The target is replication restart protein PriB: MVTTNRLVLSGTVCKTPVRKVSPSGIPHCQFVLEHRSTQQEAGFSRQTWCRMPIVVSGQQSQALTHSITVGSQLTVEGFISCHQGRNGLNKLVLHAEQIEFIDSGD

The starting nanobody, numbered sequentially along its chain: EVQLVESGGGVVQPGGSLRLSCAASGFTISSYFMYWYRQAAGIERELIASISVGGSLYYVDSVKGRFTISRDNSENTMYLQMNSLRAEDTGLYYCAAIKARGIRLSNIKIYWGQGTLVTVSS

Computed backbone of the complex, before any changes:
Amino acid sequence: MVTTNRLVLSGTVCKTPVRKVSPSGIPHCQFVLEHRSTQQEAGFSRQTWCRMPIVVSGQQSQALTHSITVGSQLTVEGFISCHQGRNGLNKLVLHAEQIEFIDSGD
Amino acid sequence: EVQLVESGGGVVQPGGSLRLSCAASGFTISSYFMYWYRQAAGIERELIASISVGGSLYYVDSVKGRFTISRDNSENTMYLQMNSLRAEDTGLYYCAAIKARGIRLSNIKIYWGQGTLVTVSS
């Protein structure tokens, strides 16, 4: 049985990407996407915002991640998972599978 | 058809300089993320420099301050100016391009040149 896990989010990179290599040798690039929008909920307008941790994993993706900087406007699609953070708090992370640059990066 | 052709490699003494060129055809370099990679014998290719569509620059620490990436959109050519060359800079140098739109991370299309050899020896 396949269970759907897909999130699509547009936003602006608000923290400098951090690069790490896992113990298995897989490179990762981590950054934070800040989203702001107005959504309709129960017939009313709602202002929304969030900061979503994004991870881009795998050697083949690392060249592209050097084009991602603070201020880059992106649409990211992938799956989400919870991870326990450094202080024990759970964090949602969006694992990127597709990226679209809205303003061609800088 | 998309093609990238590197040139400008050669033999140079330590401390010397070379300028590499990457001539592109079949696409406009201003709409692509452009990269320089190098490959020493027995080692995987490594990214050493890039220039984004918006002009933002990246350099790996080992070349920062010594190498300069640039492009000339009117000649559809990217350059790598390499100064203060060291023996460890010896290798094949490749240019690469990624289209700046429609990027799927599981299937990134990277266009590669054939490489130009740089040898730094005393």

All structures and binding outcomes here are a model's predictions, not measurements.

Q: The first candidate mutates the binder with p.Gly55Pro/p.Leu105His. Gly55 in CDR2 has no stable contact, while Leu105 in CDR3 nestles against target Val56, Ala96, Glu97 and Ile99 and shares a backbone hydrogen bond with Glu97. What happens?

A: Predicted affinity falls sharply, and the binder cannot be placed reliably. Polar histidine may suit this largely hydrophobic patch poorly, though proline could also distort CDR2.

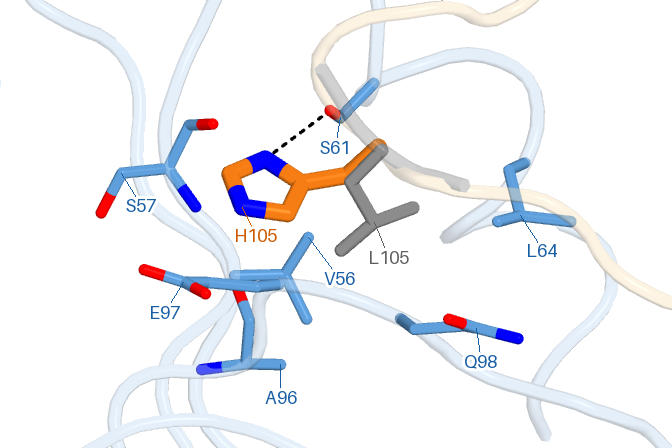
The p.Leu105His site with target Val56, Ala96 and Glu97 (old side chain gray, new orange, target blue). Here and below, any dashes link polar atoms that lie close in one sampled model; the text follows the consensus of the predictions, so the two can differ.

Q: Binder Phe33 in CDR1 rests on target Leu64, Ser67 and Phe101, and Ile108 in CDR3 on target Ser61 and Leu64. How does p.Phe33Ser/p.Ile108Gln fare?

A: It underperforms in silico, with no dependable binding geometry. Both mutations put polar groups where nonpolar ones covered target Leu64, which may explain the loss.

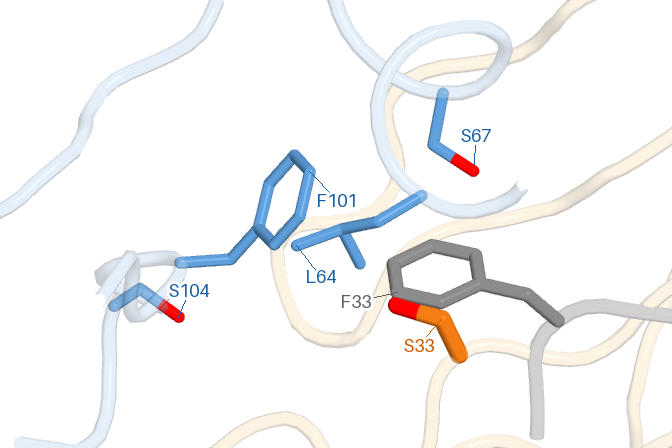
The p.Phe33Ser site with target Leu64, Ser67 and Phe101.

Q: What about p.Phe33Leu/p.Val53Ile, which replaces the same ring along with a CDR2 valine that only grazes target Ser104?

A: This is a large predicted gain and becomes the parent sequence. Leu33 retains target Ser67 and Phe101, while Ile53 reaches target Phe101 and Asp103. Binder Ser56 gains a hydrogen bond to target Thr69, and Ala100 pairs backbones with target Phe101, though Gly102 loses its bond to target Glu100. Shrinking one hydrophobic side chain while enlarging another may improve the fit, but neither is tested alone.

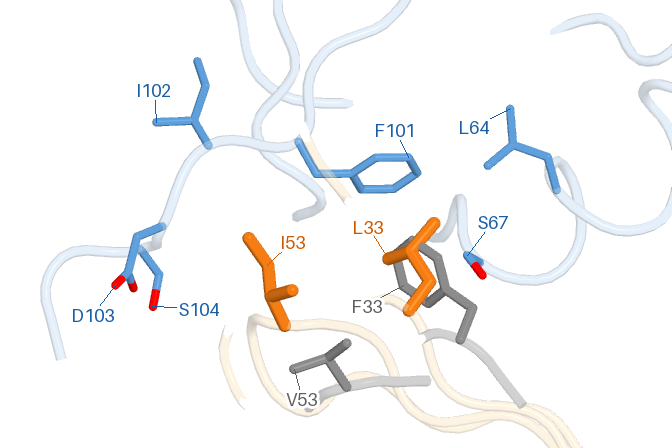
The p.Phe33Leu/p.Val53Ile sites with target Ser67, Phe101 and Asp103.

Q: Binder Leu33 now lies against target Ser67 and Phe101, and Tyr58 in CDR2 against target His66. What follows from p.Leu33Ile/p.Tyr58Arg?

A: A large predicted loss follows, leaving the binder's placement uncertain. Isoleucine branches closer to the backbone and may fit badly, or arginine may be a poor substitute for a ring beside histidine.

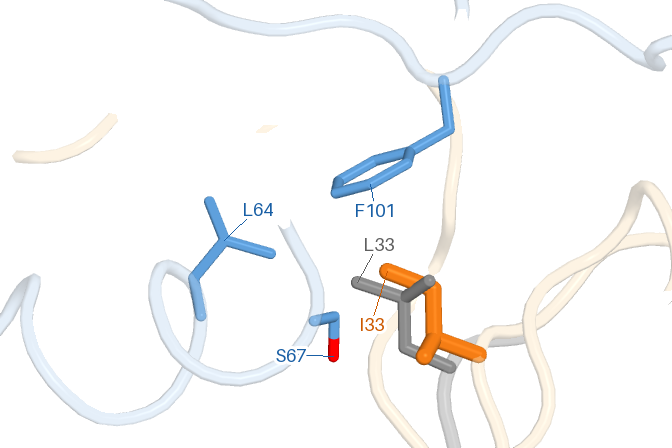
The p.Leu33Ile site with target Leu64, Ser67 and Phe101.

Q: Binder Ser56 hydrogen-bonds to target Thr69, Tyr58 meets target His66, Ala100 pairs backbones with target Phe101, and Arg104 touches target Gln98. What does p.Ser56Leu/p.Tyr58Gln/p.Ala100Leu/p.Arg104Leu do?

A: It makes a far poorer predicted binder. Leu100 adds packing against target Phe101, Leu104 keeps target Gln98, and hydrogen bonds appear to target Ala63 and Ser61. However, Leu56 and Gln58 merely lean on target Thr69. CDR2's lost hydrogen bond and histidine contact may outweigh the additions.

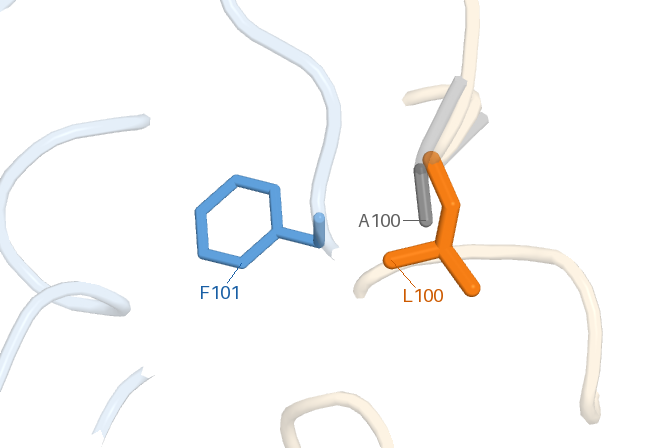
The p.Ala100Leu site with target Phe101.

Q: Binder Gly102 skims target Ile99 and Glu100, while Ile103 covers target Leu64 and Phe101 and pairs backbones with Ile99. With Tyr58 and Leu105 placed as before, how does p.Tyr58Ser/p.Gly102Gln/p.Ile103Thr/p.Leu105Asn compare?

A: Predicted affinity falls steeply, and no trustworthy complex emerges. Three packing residues become small and polar at once, probably removing too much hydrophobic surface.

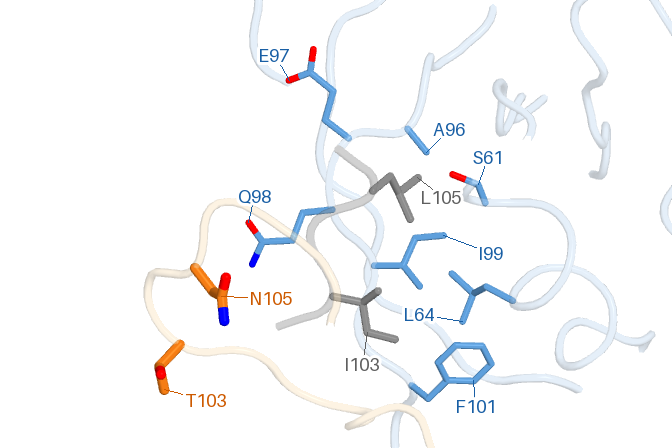
The p.Ile103Thr/p.Leu105Asn sites, overlaid on the parent's pose, with target Leu64, Ile99 and Phe101.

Q: Binder Ile108 touches target Ser61 and Leu64. What does p.Ile108Pro do alone?

A: The result is a predicted loss. Pro108 contacts target Gln60 instead, and binder Leu105 picks up target Ser61 and Leu64. That rearrangement apparently cannot replace isoleucine's packing.

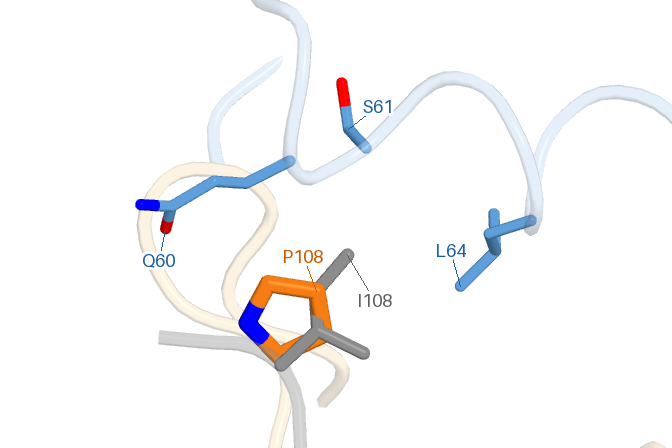
The p.Ile108Pro site with target Gln60, Ser61 and Leu64.

Q: Binder Leu105 sits among target Val56, Ala96, Glu97 and Ile99. How does p.Leu105Ser perform?

A: It is a poorer predicted binder. Ser105 keeps its contacts with target Glu97 and hydrogen-bonds to the backbone of target Ala96, while binder Tyr35 engages target Ala63. Packing against target Val56 and Ile99 disappears, suggesting that extra hydrogen bonds do not repay lost hydrophobic burial here.

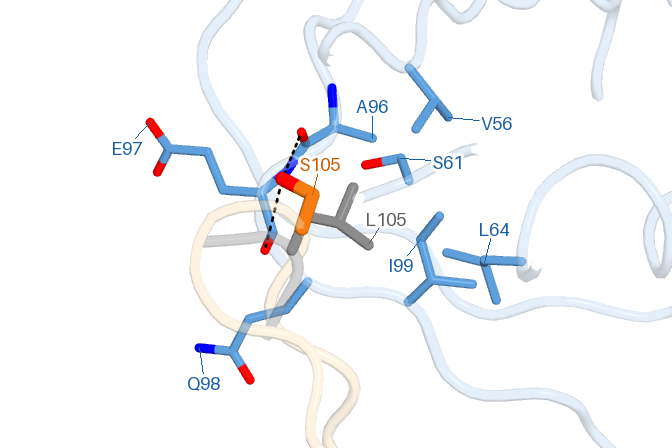
The p.Leu105Ser site with target Val56, Ala96 and Ile99.

Q: Binder Tyr35 in CDR1 hydrogen-bonds to target Ser67, Ile53 meets target Phe101 and Asp103, Gly102 makes little contact, and Leu105 fills its hydrophobic patch. What comes of p.Tyr35Lys/p.Ile53Met/p.Gly102Leu/p.Leu105Asn?

A: The candidate underperforms badly in silico and has no reliable docked position. Another polar residue at 105 is a plausible cause, although the other mutations may contribute.

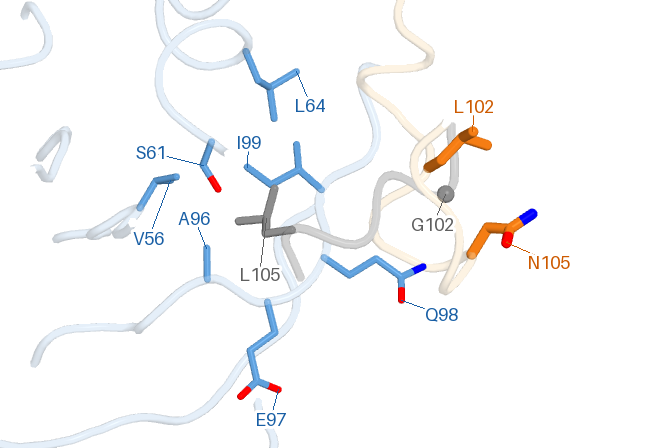
The p.Gly102Leu/p.Leu105Asn sites, overlaid on the parent's pose, with target Val56, Glu97 and Ile99.

Q: Binder Thr28 has no lasting contact, Leu33 touches target Ser67 and Phe101, Arg101 forms a salt bridge with target Glu100, and Ile108 meets target Ser61 and Leu64. What about p.Thr28Ser/p.Leu33His/p.Arg101Lys/p.Ile108Pro?

A: The predicted loss is large. Ser28 stays unengaged, His33 touches target Leu64, Ser67 and Phe101, Lys101 lacks the salt bridge, and Pro108 shifts to target Gln60. Binder Ile103 also loses target Phe101. Proline is already unfavorable alone, and a polar ring among hydrophobic residues may add to the cost.

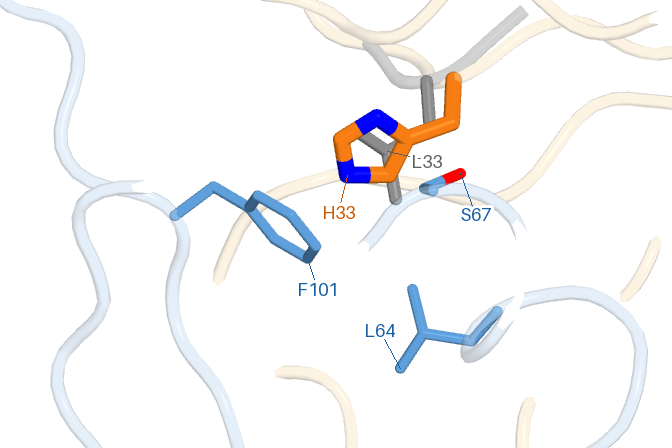
The p.Leu33His site with target Leu64, Ser67 and Phe101.

Q: Binder Ser30 has no stable partner, Ser52 brushes target Ser67, Arg101 bridges to target Glu100, and Gly102 skims target Ile99 and Glu100. How does p.Ser30Arg/p.Ser52Asn/p.Arg101Lys/p.Gly102Arg fare?

A: Predicted affinity rises, making this the parent sequence. Asn52 hydrogen-bonds to the backbone of target Ser67, and binder Ile103 adds packing with target Ile99. Lys101 touches target Glu100 without a salt bridge, and both new arginines only graze the target. The new bond may help, as may extra positive charge near target Glu100 and Asp103, but their effects cannot be separated.

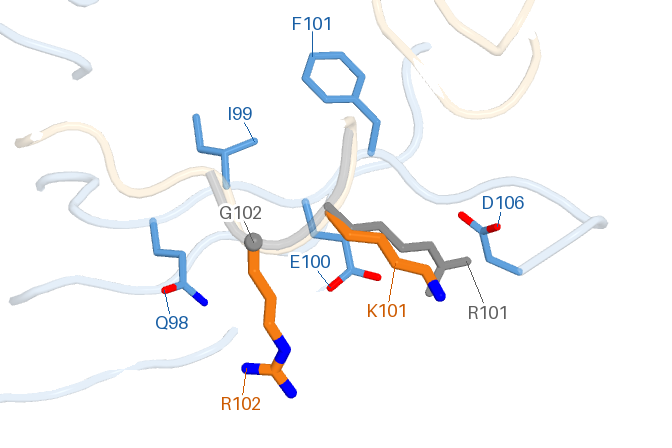
The p.Arg101Lys/p.Gly102Arg sites with target Gln98, Ile99 and Glu100.

Q: Binder Leu105 still covers the patch around target Val56 and Ile99, with backbone hydrogen bonds to target Gln60 and Glu97. What does p.Leu105Glu do?

A: It produces a much poorer predicted binder with no credible binding mode. Burying a negative charge among nonpolar groups, beside target Glu97, is probably costly.

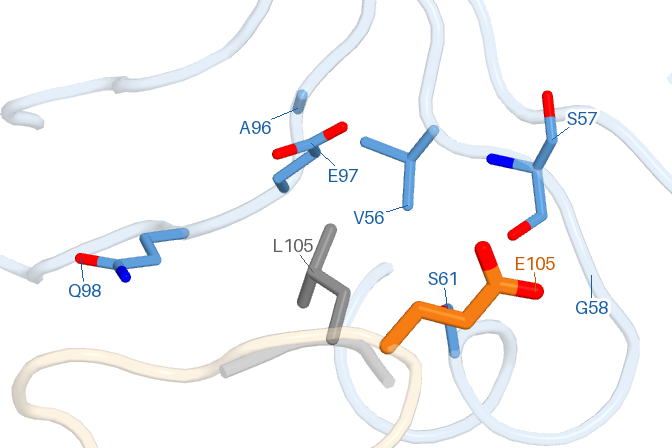
The p.Leu105Glu site with target Val56, Ala96 and Glu97.

Q: Binder Ile110 in CDR3 makes no consistent contact with the target. What is the effect of p.Ile110Thr?

A: It outperforms in silico and becomes the parent sequence. Thr110 also stays off the interface, while binder framework residue Leu47 gains target Ala63 and Ile108 loses target Ser61. These contacts do not explain the gain.

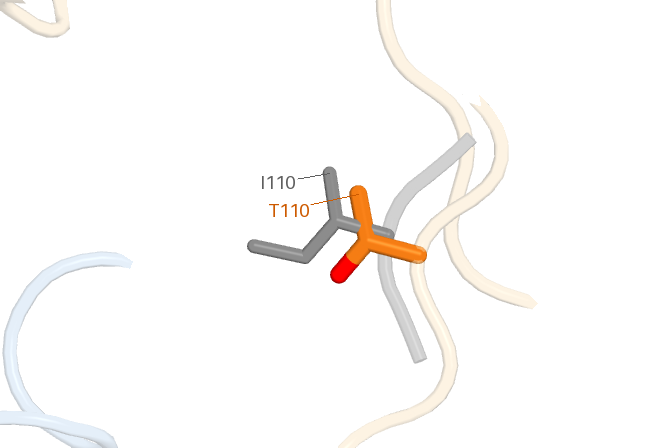
The p.Ile110Thr site, with no target residue near enough to draw.

Q: Binder Ile108 now rests on target Leu64 alone. How does p.Ile108Trp compare?

A: Predicted affinity falls a long way. Trp108 lies against target Gln60 and Ser61 instead, and binder Arg104 picks up target Gln98. Like proline, tryptophan gives up target Leu64, suggesting that reaching this residue matters more than bulk.

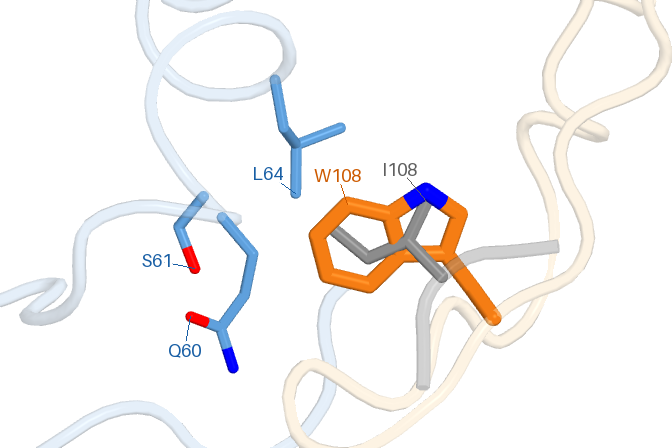
The p.Ile108Trp site with target Gln60, Ser61 and Leu64.

Q: Binder Tyr35 hydrogen-bonds to target Ser67. What happens with p.Tyr35Trp?

A: This is a large predicted loss. Trp35 touches target Leu64, but the hydrogen bond vanishes and binder Ile108 loses that same leucine. The larger ring lacks tyrosine's hydroxyl and may crowd out existing packing.

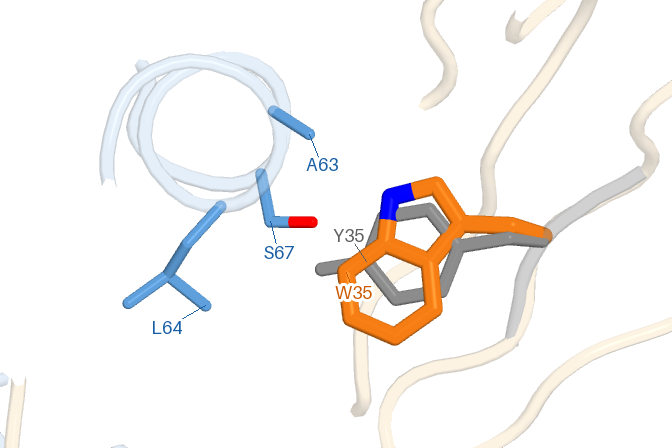
The p.Tyr35Trp site with target Ala63, Leu64 and Ser67.

Q: Binder Ile103 spans target Leu64 and Phe101 and pairs backbones with target Ile99. What does p.Ile103Leu do?

A: It underperforms heavily in silico. Leu103 keeps target Leu64 and the backbone bond but loses Phe101, while binder Ala100 and Arg104 add packing with target Phe101 and Gln98, respectively. Isoleucine's branching seems better shaped to span both hydrophobic residues.

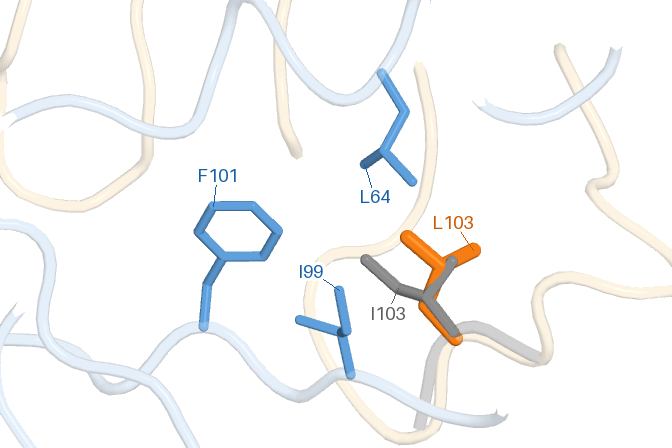
The p.Ile103Leu site with target Leu64, Ile99 and Phe101.

Q: Binder Arg30 now forms a salt bridge with target Asp106, Ile53 touches target Phe101 and Asp103, Ile108 meets target Leu64, and Thr110 has no partner. What about p.Arg30Ser/p.Ile53Val/p.Ile108Pro/p.Thr110Ile?

A: Predicted affinity falls. The salt bridge goes, Val53 retains only target Phe101, Pro108 hardly reaches target Gln60, and Ile110 remains unengaged. New packing by binder Leu33, Arg102 and Leu105 apparently does not compensate. The result agrees with the single mutations at 108 and 110.

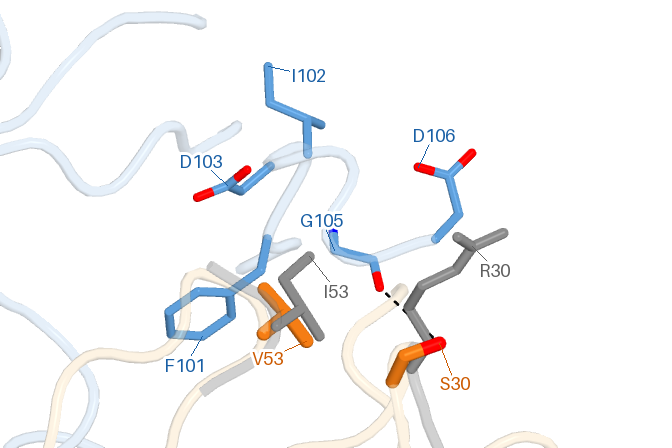
The p.Arg30Ser/p.Ile53Val sites with target Phe101, Asp103 and Asp106.

Q: Binder Lys101 lies along target Glu100, and Ile103 across target Leu64 and Phe101. How does p.Lys101Tyr/p.Ile103Asn perform?

A: It is a far poorer predicted binder. Tyr101 keeps target Glu100, while Asn103 holds its backbone bond and target Leu64 but loses Phe101. Contacts around target Ala63 and Leu64 also shift. Losing isoleucine's hydrophobic span is again a likely cause.

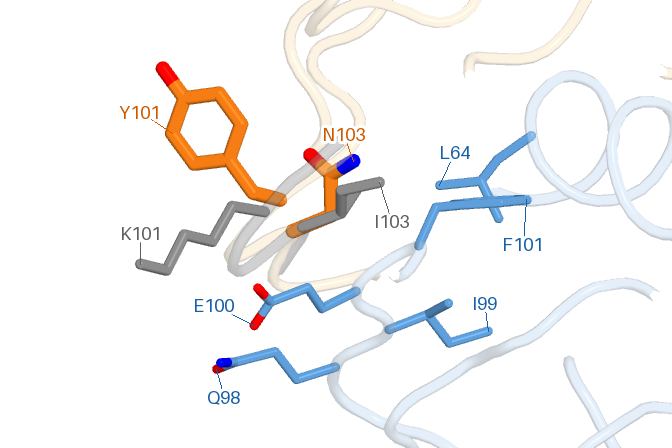
The p.Lys101Tyr/p.Ile103Asn sites with target Leu64, Glu100 and Phe101.

Q: Starting from those same contacts, what does p.Lys101Ser/p.Ile103Leu give?

A: It gives a large predicted loss. Ser101 still touches target Glu100, but Leu103 misses target Phe101, and binder Ile108 slips from target Leu64 to Ser61. The resemblance to p.Ile103Leu alone suggests that this mutation accounts for much of the loss.

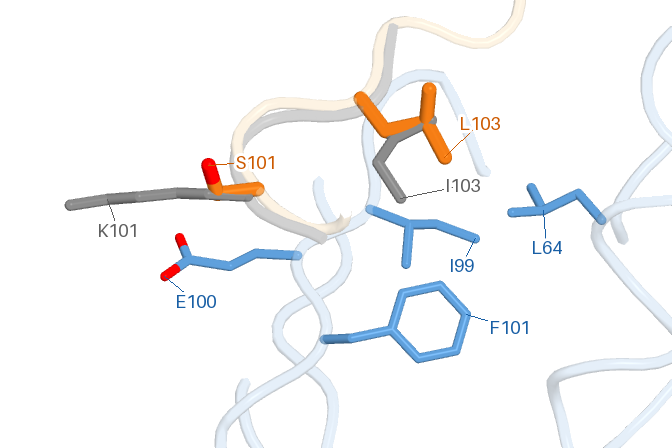
The p.Lys101Ser/p.Ile103Leu sites with target Leu64, Glu100 and Phe101.

The best design overall, a far better predicted binder than the start, carries p.Ser30Arg/p.Phe33Leu/p.Ser52Asn/p.Val53Ile/p.Arg101Lys/p.Gly102Arg/p.Ile110Thr: EVQLVESGGGVVQPGGSLRLSCAASGFTIRSYLMYWYRQAAGIERELIASINIGGSLYYVDSVKGRFTISRDNSENTMYLQMNSLRAEDTGLYYCAAIKAKRIRLSNIKTYWGQGTLVTVSS

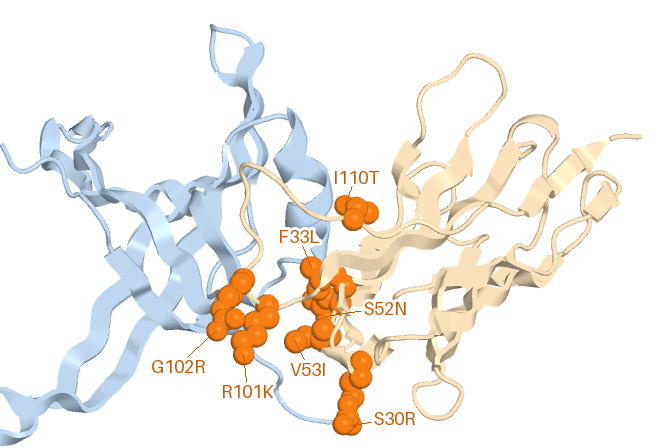
The final complex, with the target pale blue, the binder pale orange and the mutated side chains as orange spheres.

Against PriB, the predictions favor well-fitted aliphatic side chains on the target's hydrophobic residues. In binder CDR3, that means Leu105 against target Val56 and Ile99, Ile103 across target Leu64 and Phe101, and Ile108 on target Leu64, each supported by single mutations. Binder Leu33 and Ile53, favored as a pair, complete the packing around target Phe101. The backbones of binder positions 100, 103 and 105 hydrogen-bond to a target strand at Phe101, Ile99 and Glu97, respectively.

Around this core, the predictions favor binder Tyr35 hydrogen-bonding to target Ser67, and threonine over isoleucine at 110 for reasons that remain unclear. The best design also has Asn52 bonding to target Ser67, Ser56 to target Thr69, Tyr58 against target His66 and Arg30 paired with target Asp106, though none of these is tested alone.

The predictions argue against polar or charged residues at binder position 105, proline or tryptophan at 108, tryptophan at 35, and even leucine at 103. In these models, contacts added elsewhere seldom make up for disturbing the hydrophobic fit.